# Fitting an antibody to a bacterial cupin domain

A tyrosine on one of the target's strands lies where two of the antibody's heavy-chain loops meet, with leucines and acidic residues close by. The target is an (S)-ureidoglycine aminohydrolase cupin domain-containing protein from Pseudomonadota, and the binder is an antibody Fv.

Target sequence: MTIQKFADVTTAELPSLDLPGIDALMKDFATQGTSGAPITFGMFRMSSGEPLAYDYEFDEYKLVLEGEIDVKDESGTTTTFTTGDVIQFAKGDKVVFSSASTGLAFYVAQR

Starting design: VH: EVQLQQSGTVLARPGTSVKMSCKASGYVSPNLIIHWVKQRPGQGLEWIGSIFPSRGHANYKQKFKGKAKLTAVTSASTAYMEVNSLTNEDSAVYYCTRQLLFGPPDYWGQGTLVTVSA VL: DIQMTQTTSSLSASLGDRVTIGCRASQDILQELNWYQQKPDGAVRLLIYYALVLHSGVPSRFSGSGSGTHFSLTISNLEQEDIGTYFCHQADTKPWTFGSGTKLEIK

In silico complex, binder last:
């Protein structure tokens, strides 16, 4: 099987990360590859609440599909990404996710 | 290399408590989650709960709420589990394993053997 | 709670063999399935995560397959060091649950 459909990903119910105080939802839908450099795609929603700190150990792109996601980098600079924006993350990046409201992103990560 | 070092074997009497430790040497991260797993002799693995050391938040399997208490000292990169009101059913090897958020539990401690006998 | 079933409790094979260990989940867990090896001395290591992905440092003779409810771990070219017990683990829903294990012996 070479072509596979994952229907309705943008409207799927997303489980909570289950981190008290942090309003973040995420679901990995599928992983492709068996070693070295697998790729995983999924959906991420960040909403207002306590921020989510994260240290990247892999490369990733997020495409914001709706709303806004704020990303603070190691310098302390916060950039706001909105619908249509792509966020690039590299292995070694240390970031903090937040949102003044809510933001939904599709991602593909090398993990 | 990440290593998880657990405290040594415990011989305990019924009705007492035991507190064991799990030190995650060589790594400190806001992503870190420590999980605890129980294995009774000749039996499989049973998840007890987890703690997010940077935030101090713990989650428990229902049967262990009130039975186990998870804590952490972030500055020492050490997580602790206290098991109270010990009975023979608590005799087991207890493992800690680390998870980085969005990844699997990838490194395990060597286990702490707890033997409860009258 | 999600039940993880490994119907084969023990397995005996020869050096160089290909062995397959199965695991079934009581509900759809997508690819949230890990495989662990427990050595006779009790040491536990991760082999495969997300059903398919080989963990760093694990020999390529180990491979995983499946998604949803049916999963397999395959060991090709069986070596003496592969002695131990193999557990599947679902990380989809808490409480996390493990299969009962499959003990592998070399005859």

All structures and binding effects here are predicted by a model, and none is an experimental result. Binder residues are marked HC (heavy chain) or LC (light chain), and unmarked residues belong to the target. Numbering runs sequentially along each chain, following no antibody scheme. Each step is compared with the parent sequence, the best design so far, and substitutions are kept only if they come out ahead.

## 1. HC P30V

What happens when valine replaces HC Pro30, which rests against Ala53 and Asp55 from CDR-H1?

Computed binding stays about level, so proline remains. The valine touches Ala53 and Tyr54 and makes a backbone hydrogen bond to Asp55. That bond may be offset by the loss of proline's rigidity.

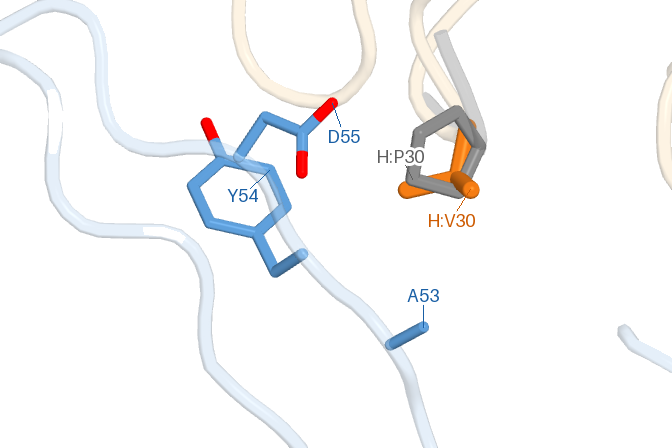
HC P30V is shown with the old side chain in gray, the new one in orange and target Ala53, Tyr54 and Asp55 in blue. Dashes in these pictures mark polar contacts in a single prediction; some don't hold up in repeat predictions, and the text doesn't count them.

## 2. HC S29F

HC Ser29, in the same loop, only grazes Asp55. How does phenylalanine fare there?

It comes out far behind in the prediction. The model cannot place it reliably, so no contacts explain the drop. A large ring may simply not fit this part of the loop.

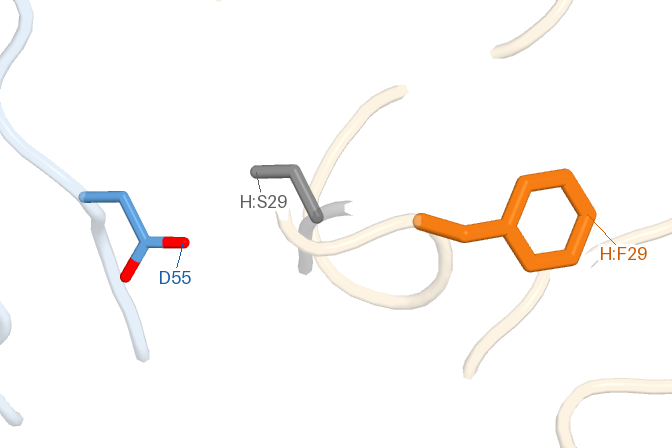
HC S29F is shown beside target Asp55.

## 3. HC N31I and LC L54Y

HC Asn31 lies against Tyr54 and Asp55 and hydrogen-bonds to the Asp55 backbone. LC Leu54, in CDR-L2, touches Ser35 and shares a main-chain hydrogen bond with Thr34. What if they become isoleucine and tyrosine?

Computed binding goes down sharply. LC Tyr54 keeps the leucine's contacts, but HC Ile31 touches only Leu52. HC Leu101 loses its backbone hydrogen bond to target Tyr54 while reaching Leu17, and LC Tyr50 gains a bond to Asp28. Losing the asparagine's amide is the likelier cause, though this step does not separate the substitutions.

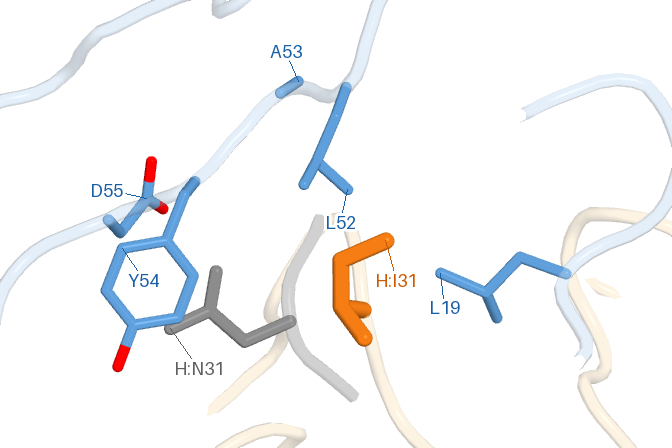
HC N31I appears with target Leu52, Tyr54 and Asp55.

## 4. HC L101V and LC L30H

In CDR-H3, HC Leu101 leans on Tyr54 and hydrogen-bonds to it through its own backbone, while LC Leu30 of CDR-L1 brushes Lys27 and Asp28. What do valine and histidine do in their places?

The pair is computed to be strongly unfavorable. Neither new residue has a dependable modelled position, so the cause is uncertain. A shorter, beta-branched valine could disturb the fit around Tyr54, but the histidine may also contribute.

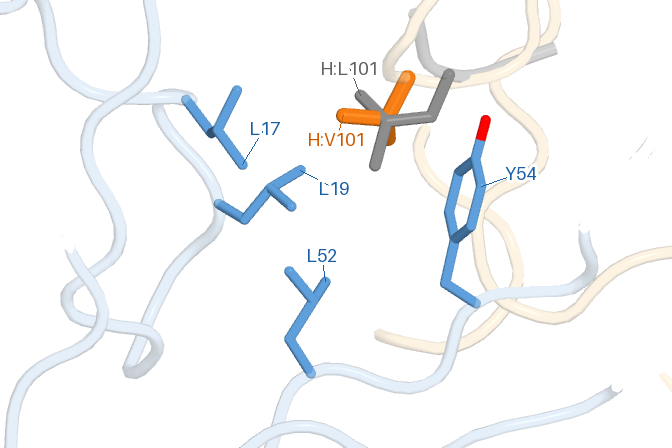
HC L101V is drawn with target Leu17, Leu19, Leu52 and Tyr54.

## 5. HC N59T

Does it matter if HC Asn59, a CDR-H2 residue in faint contact with Asp18, becomes threonine?

The variant ranks alongside the parent sequence and is not kept. Threonine is just as peripheral, which probably explains the tolerance. HC His57 gains a hydrogen bond to the Asp18 backbone without evident benefit.

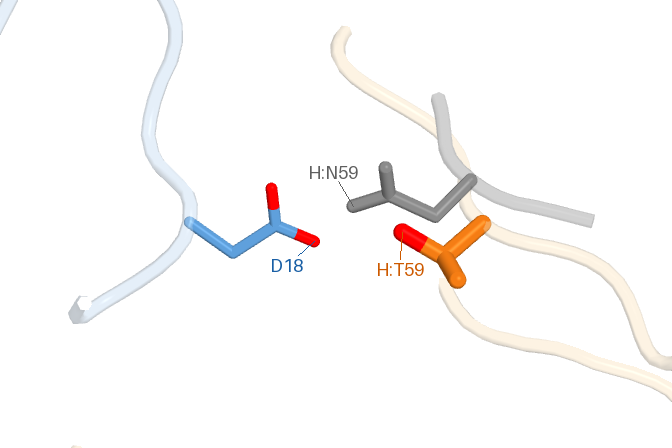
HC N59T is shown near target Asp18.

## 6. HC P30V and HC F52Y

HC Pro30 contacts Ala53 and Asp55, and HC Phe52 of CDR-H2 sits against Leu19. What comes of pairing valine at the first with tyrosine at the second?

The prediction is essentially unchanged. HC Val30 touches Ala53, Tyr54 and Asp55, again with a backbone bond to Asp55. HC Tyr52 stays on Leu19, suggesting that either aromatic ring can cover this leucine.

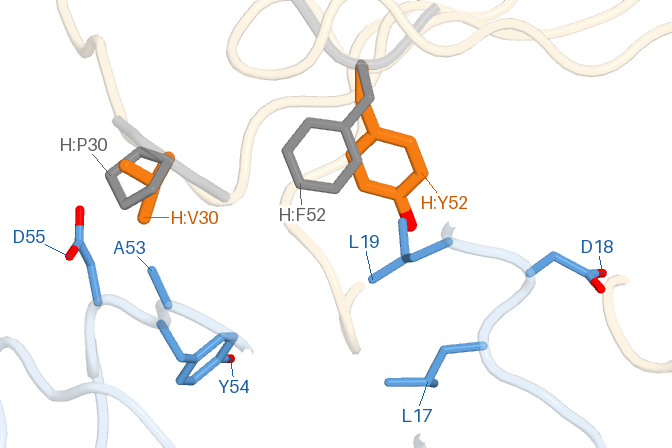
HC P30V and HC F52Y appear with target Leu19, Ala53, Tyr54 and Asp55.

## 7. LC L52Q

LC Leu52, in CDR-L2, skims Thr31, Gly33 and Thr34. How does a polar glutamine compare?

It is computed to be neutral, and leucine stays. The glutamine hydrogen-bonds to the backbones of Thr31 and Gly33. Such bonds may do little more than replace those the same groups make with water.

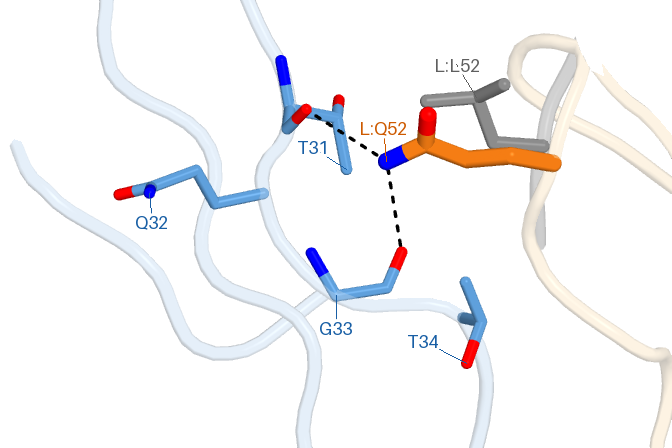
LC L52Q is shown along target Thr31, Gln32, Gly33 and Thr34.

## 8. HC N31L

What if HC Asn31, with its contact to Tyr54 and its bond to the Asp55 backbone, changes to leucine on its own?

The design ranks far lower. Leucine touches Leu52 and Tyr54 but makes no bond to Asp55. HC Pro30 slips off Asp55, and HC Leu101 trades its packing against Tyr54 for Leu17, although HC Tyr27 gains a bond to Asp55. Both hydrophobic replacements lose the same hydrogen bond, which suggests that the amide holds CDR-H1 in register with this strand.

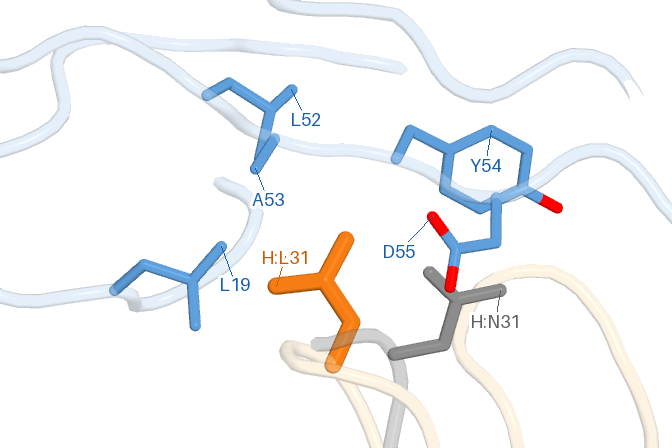
HC N31L is drawn beside target Leu52, Tyr54 and Asp55.

## 9. HC G103L

HC Gly103, in CDR-H3, has no lasting contact with the target. What follows from giving it a leucine side chain?

Computed binding goes up, and HC G103L joins the parent sequence. The leucine settles against Glu57, Phe58 and Arg111, while HC Leu100 now meets Glu57 and LC Tyr50 rests against Arg111. It probably fills vacant space between the phenyl ring and the hydrocarbon portions of the charged side chains.

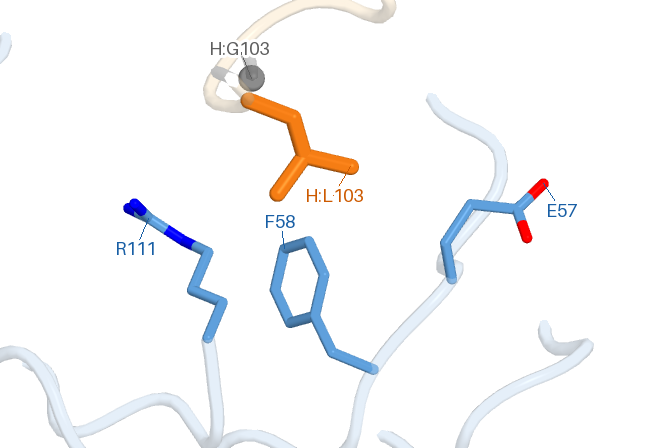
HC G103L is shown with target Glu57, Phe58 and Arg111.

## 10. HC F52Y

HC Phe52 still rests on Leu19 in the new parent sequence. What does tyrosine do here as a single substitution?

It comes out about even, so phenylalanine is retained. The ring keeps its contact with Leu19, and HC Arg55 gains a hydrogen bond to the Pro20 backbone. As in step 6, the added hydroxyl seems to matter little.

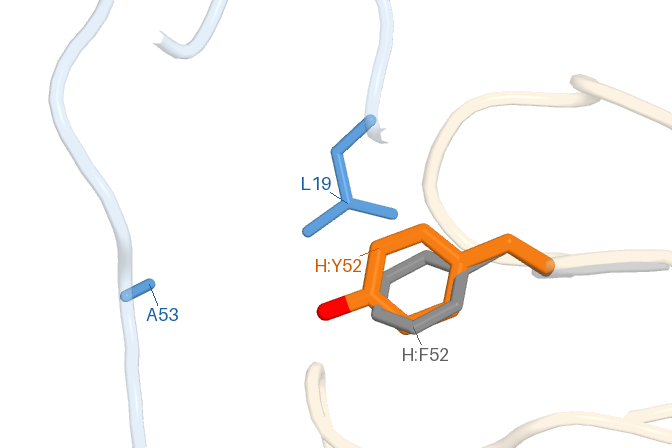
HC F52Y appears next to target Leu19 and Ala53.

## 11. LC Y50F and LC L52N

LC Tyr50 of CDR-L2 touches Thr31 and Arg111 and hydrogen-bonds to the arginine, while LC Leu52 lightly meets Thr31, Gly33 and Thr34. How do phenylalanine and asparagine compare?

Computed binding hardly moves, and neither is kept. LC Phe50 retains only Thr31, and LC Asn52 stays marginal. Elsewhere, HC His57 bonds to the Asp18 backbone and LC Leu54 picks up contact with Ser35. The bond to Arg111 appears dispensable, unless these small gains mask its loss.

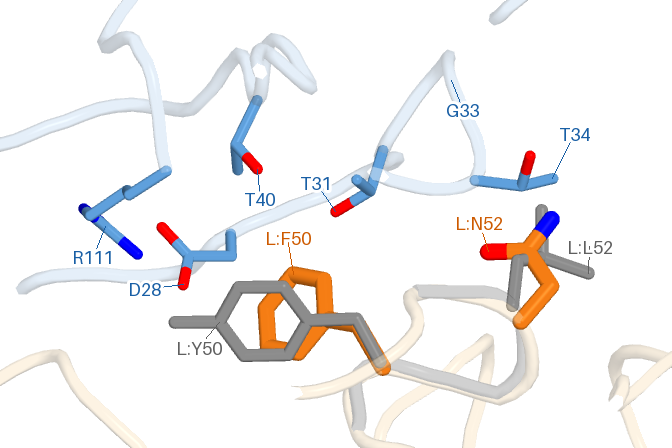
LC Y50F and LC L52N are drawn with target Thr31, Gly33, Thr34 and Arg111.

## 12. HC L100R and HC L101W

In CDR-H3, HC Leu100 lies against Glu57 and HC Leu101 against Tyr54. What happens with arginine at the first and tryptophan at the second?

The pair is predicted to destabilize the complex. Yet HC Arg100 forms a salt bridge with Glu57, and HC Trp101 reaches Leu17, Leu19, Leu52 and Tyr54 with its backbone bond intact. New hydrogen bonds also link HC Asn31 to Glu57, HC Arg55 to the Ala53 backbone and HC His57 to the Asp18 backbone. These contacts do not explain the result, though crowding or the cost of stripping water from charges might.

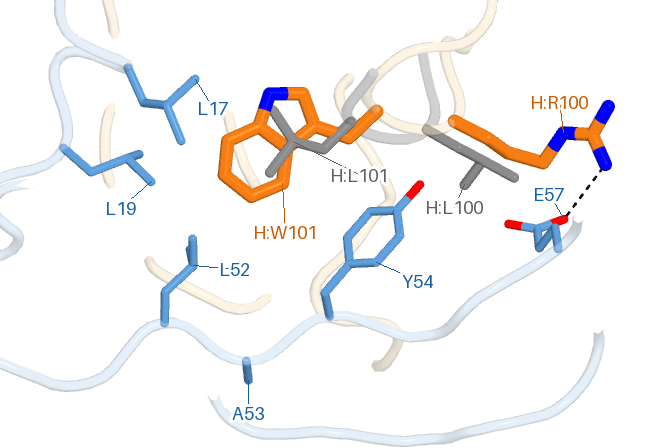
HC L100R and HC L101W appear among target Leu17, Leu19, Leu52, Tyr54 and Glu57.

## 13. HC H57I and LC Q31Y

HC His57 of CDR-H2 sits on Pro20. LC Gln31 of CDR-L1 contacts Ala30 and Thr31 and hydrogen-bonds to the Thr31 backbone. Where do isoleucine and tyrosine, respectively, leave the design?

It comes out behind in the prediction. HC Ile57 still meets Pro20, and LC Leu30 gains contact with Phe29, but LC Tyr31 keeps only Ala30. The lost bond to Thr31 is a plausible cause, although neither substitution is tested alone.

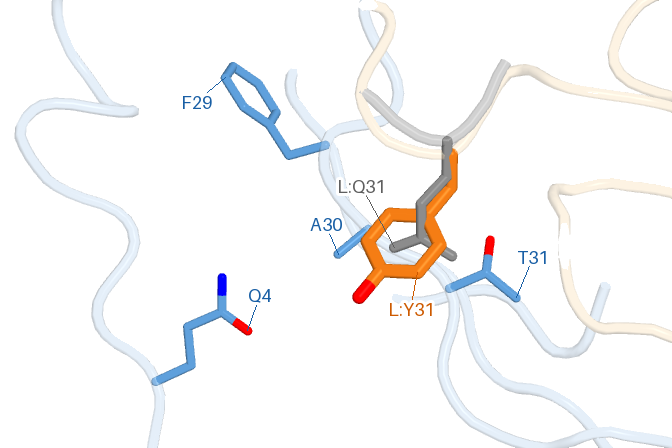
LC Q31Y is shown beside target Phe29, Ala30 and Thr31.

## 14. HC L103Y

HC Leu103 nestles among Glu57, Phe58 and Arg111. How does tyrosine do in the same space?

It ranks lower, so leucine stays. The ring touches Phe58 and Arg111, but both it and HC Leu100 are out of contact with Glu57, while LC Val53 gains Thr34. A branched aliphatic side chain seems to match this surface better than a long, flat ring.

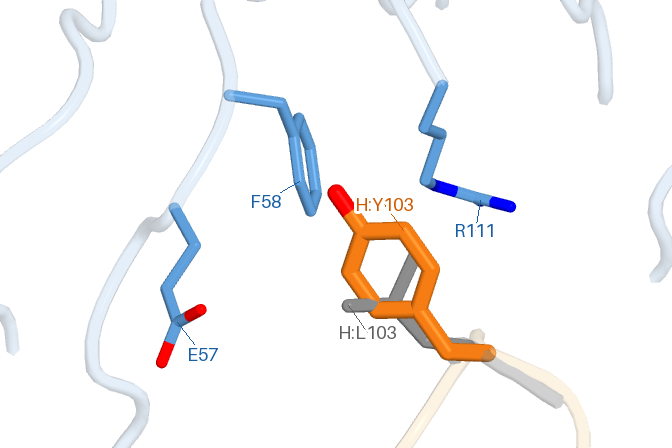
HC L103Y is drawn with target Glu57, Phe58 and Arg111.

## 15. HC P30F and LC Y49L

HC Pro30 touches Ala53 and Asp55, and the framework residue LC Tyr49 just reaches Pro38. What is the effect of changing them to phenylalanine and leucine?

The combination is computed to be unfavorable. HC Phe30 lies against Ala53 alone, with a backbone bond to Asp55, and LC Leu49 makes no persistent contact. LC Tyr50 loses its packing against Arg111. New contacts from HC Tyr27 to Glu57, HC His57 to Asp18 and LC Leu30 to Phe29 apparently fail to compensate. Either the added bulk in CDR-H1 or the missing framework ring could be responsible.

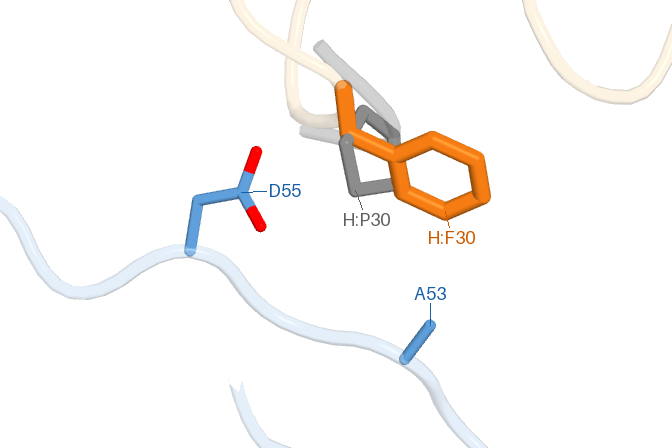
HC P30F appears with target Ala53 and Asp55.

## 16. LC Y50H and LC L52I

LC Tyr50 engages Thr31 and Arg111, while LC Leu52 makes only glancing contact with Thr31, Gly33 and Thr34. What if they become histidine and isoleucine?

The pair is predicted to stabilize the complex, and both substitutions are kept. LC His50 rests against Thr31 and hydrogen-bonds to it, LC Ile52 meets Gln32, and LC Tyr49 now lies against Arg111. The smaller ring may suit Thr31 while letting the neighboring tyrosine take over the arginine, but the gain cannot be assigned to either substitution alone.

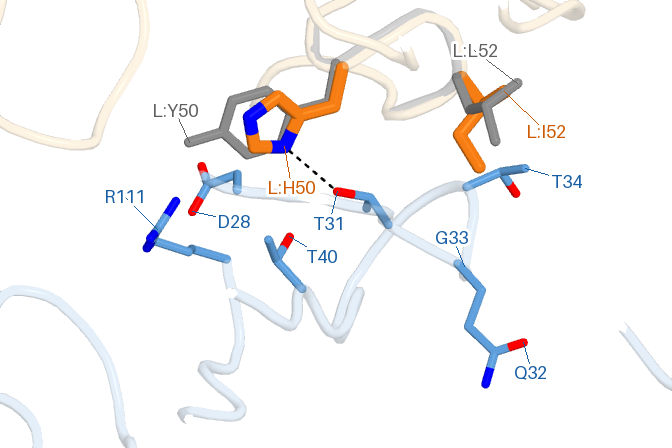
LC Y50H and LC L52I are shown with target Thr31, Gln32 and Arg111.

## Which design ranks highest?

The best design carries HC G103L, LC Y50H and LC L52I. It comes out far ahead of the start in the prediction, and its interface is modelled with confidence.

Final design: VH: EVQLQQSGTVLARPGTSVKMSCKASGYVSPNLIIHWVKQRPGQGLEWIGSIFPSRGHANYKQKFKGKAKLTAVTSASTAYMEVNSLTNEDSAVYYCTRQLLFLPPDYWGQGTLVTVSA VL: DIQMTQTTSSLSASLGDRVTIGCRASQDILQELNWYQQKPDGAVRLLIYHAIVLHSGVPSRFSGSGSGTHFSLTISNLEQEDIGTYFCHQADTKPWTFGSGTKLEIK

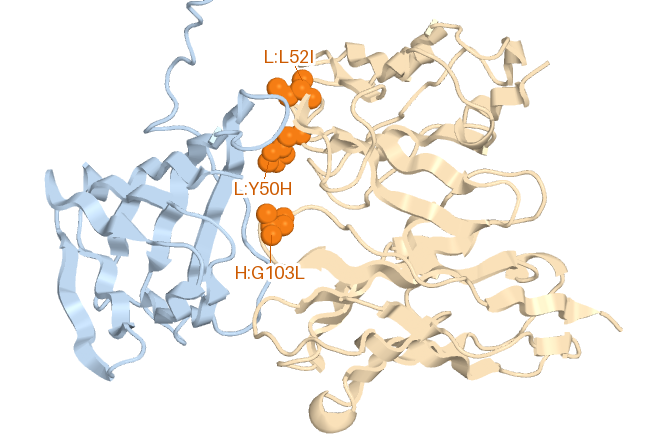
The final complex is shown with the target in pale blue, the binder in pale orange and the side chains changed by HC G103L, LC Y50H and LC L52I as orange spheres.

## What does this target want from a binder?

The predictions favor a hydrophobic CDR-H3, with HC Leu101 on Tyr54, HC Phe102 against Leu17, Met26 and Tyr54, and HC Leu100 beside Glu57. At HC position 103, facing Glu57, Phe58 and Arg111, leucine is preferred to both glycine and tyrosine.

Around this core, they favor amide side chains that bond to the target's backbone: most clearly HC Asn31 at Asp55, and probably LC Gln31 at Thr31. LC His50 and LC Ile52 are favored as a pair along Thr31 and Gln32, with LC Tyr49 covering Arg111. There is latitude for proline or valine at HC 30, phenylalanine or tyrosine at HC 52, and asparagine or threonine at HC 59.

The predictions argue against an aliphatic residue at HC 31 and phenylalanine at HC 29. Paired substitutions also suggest caution about shrinking or enlarging HC Leu101. Extra hydrogen bonds, or even a salt bridge, are not enough by themselves to raise computed binding.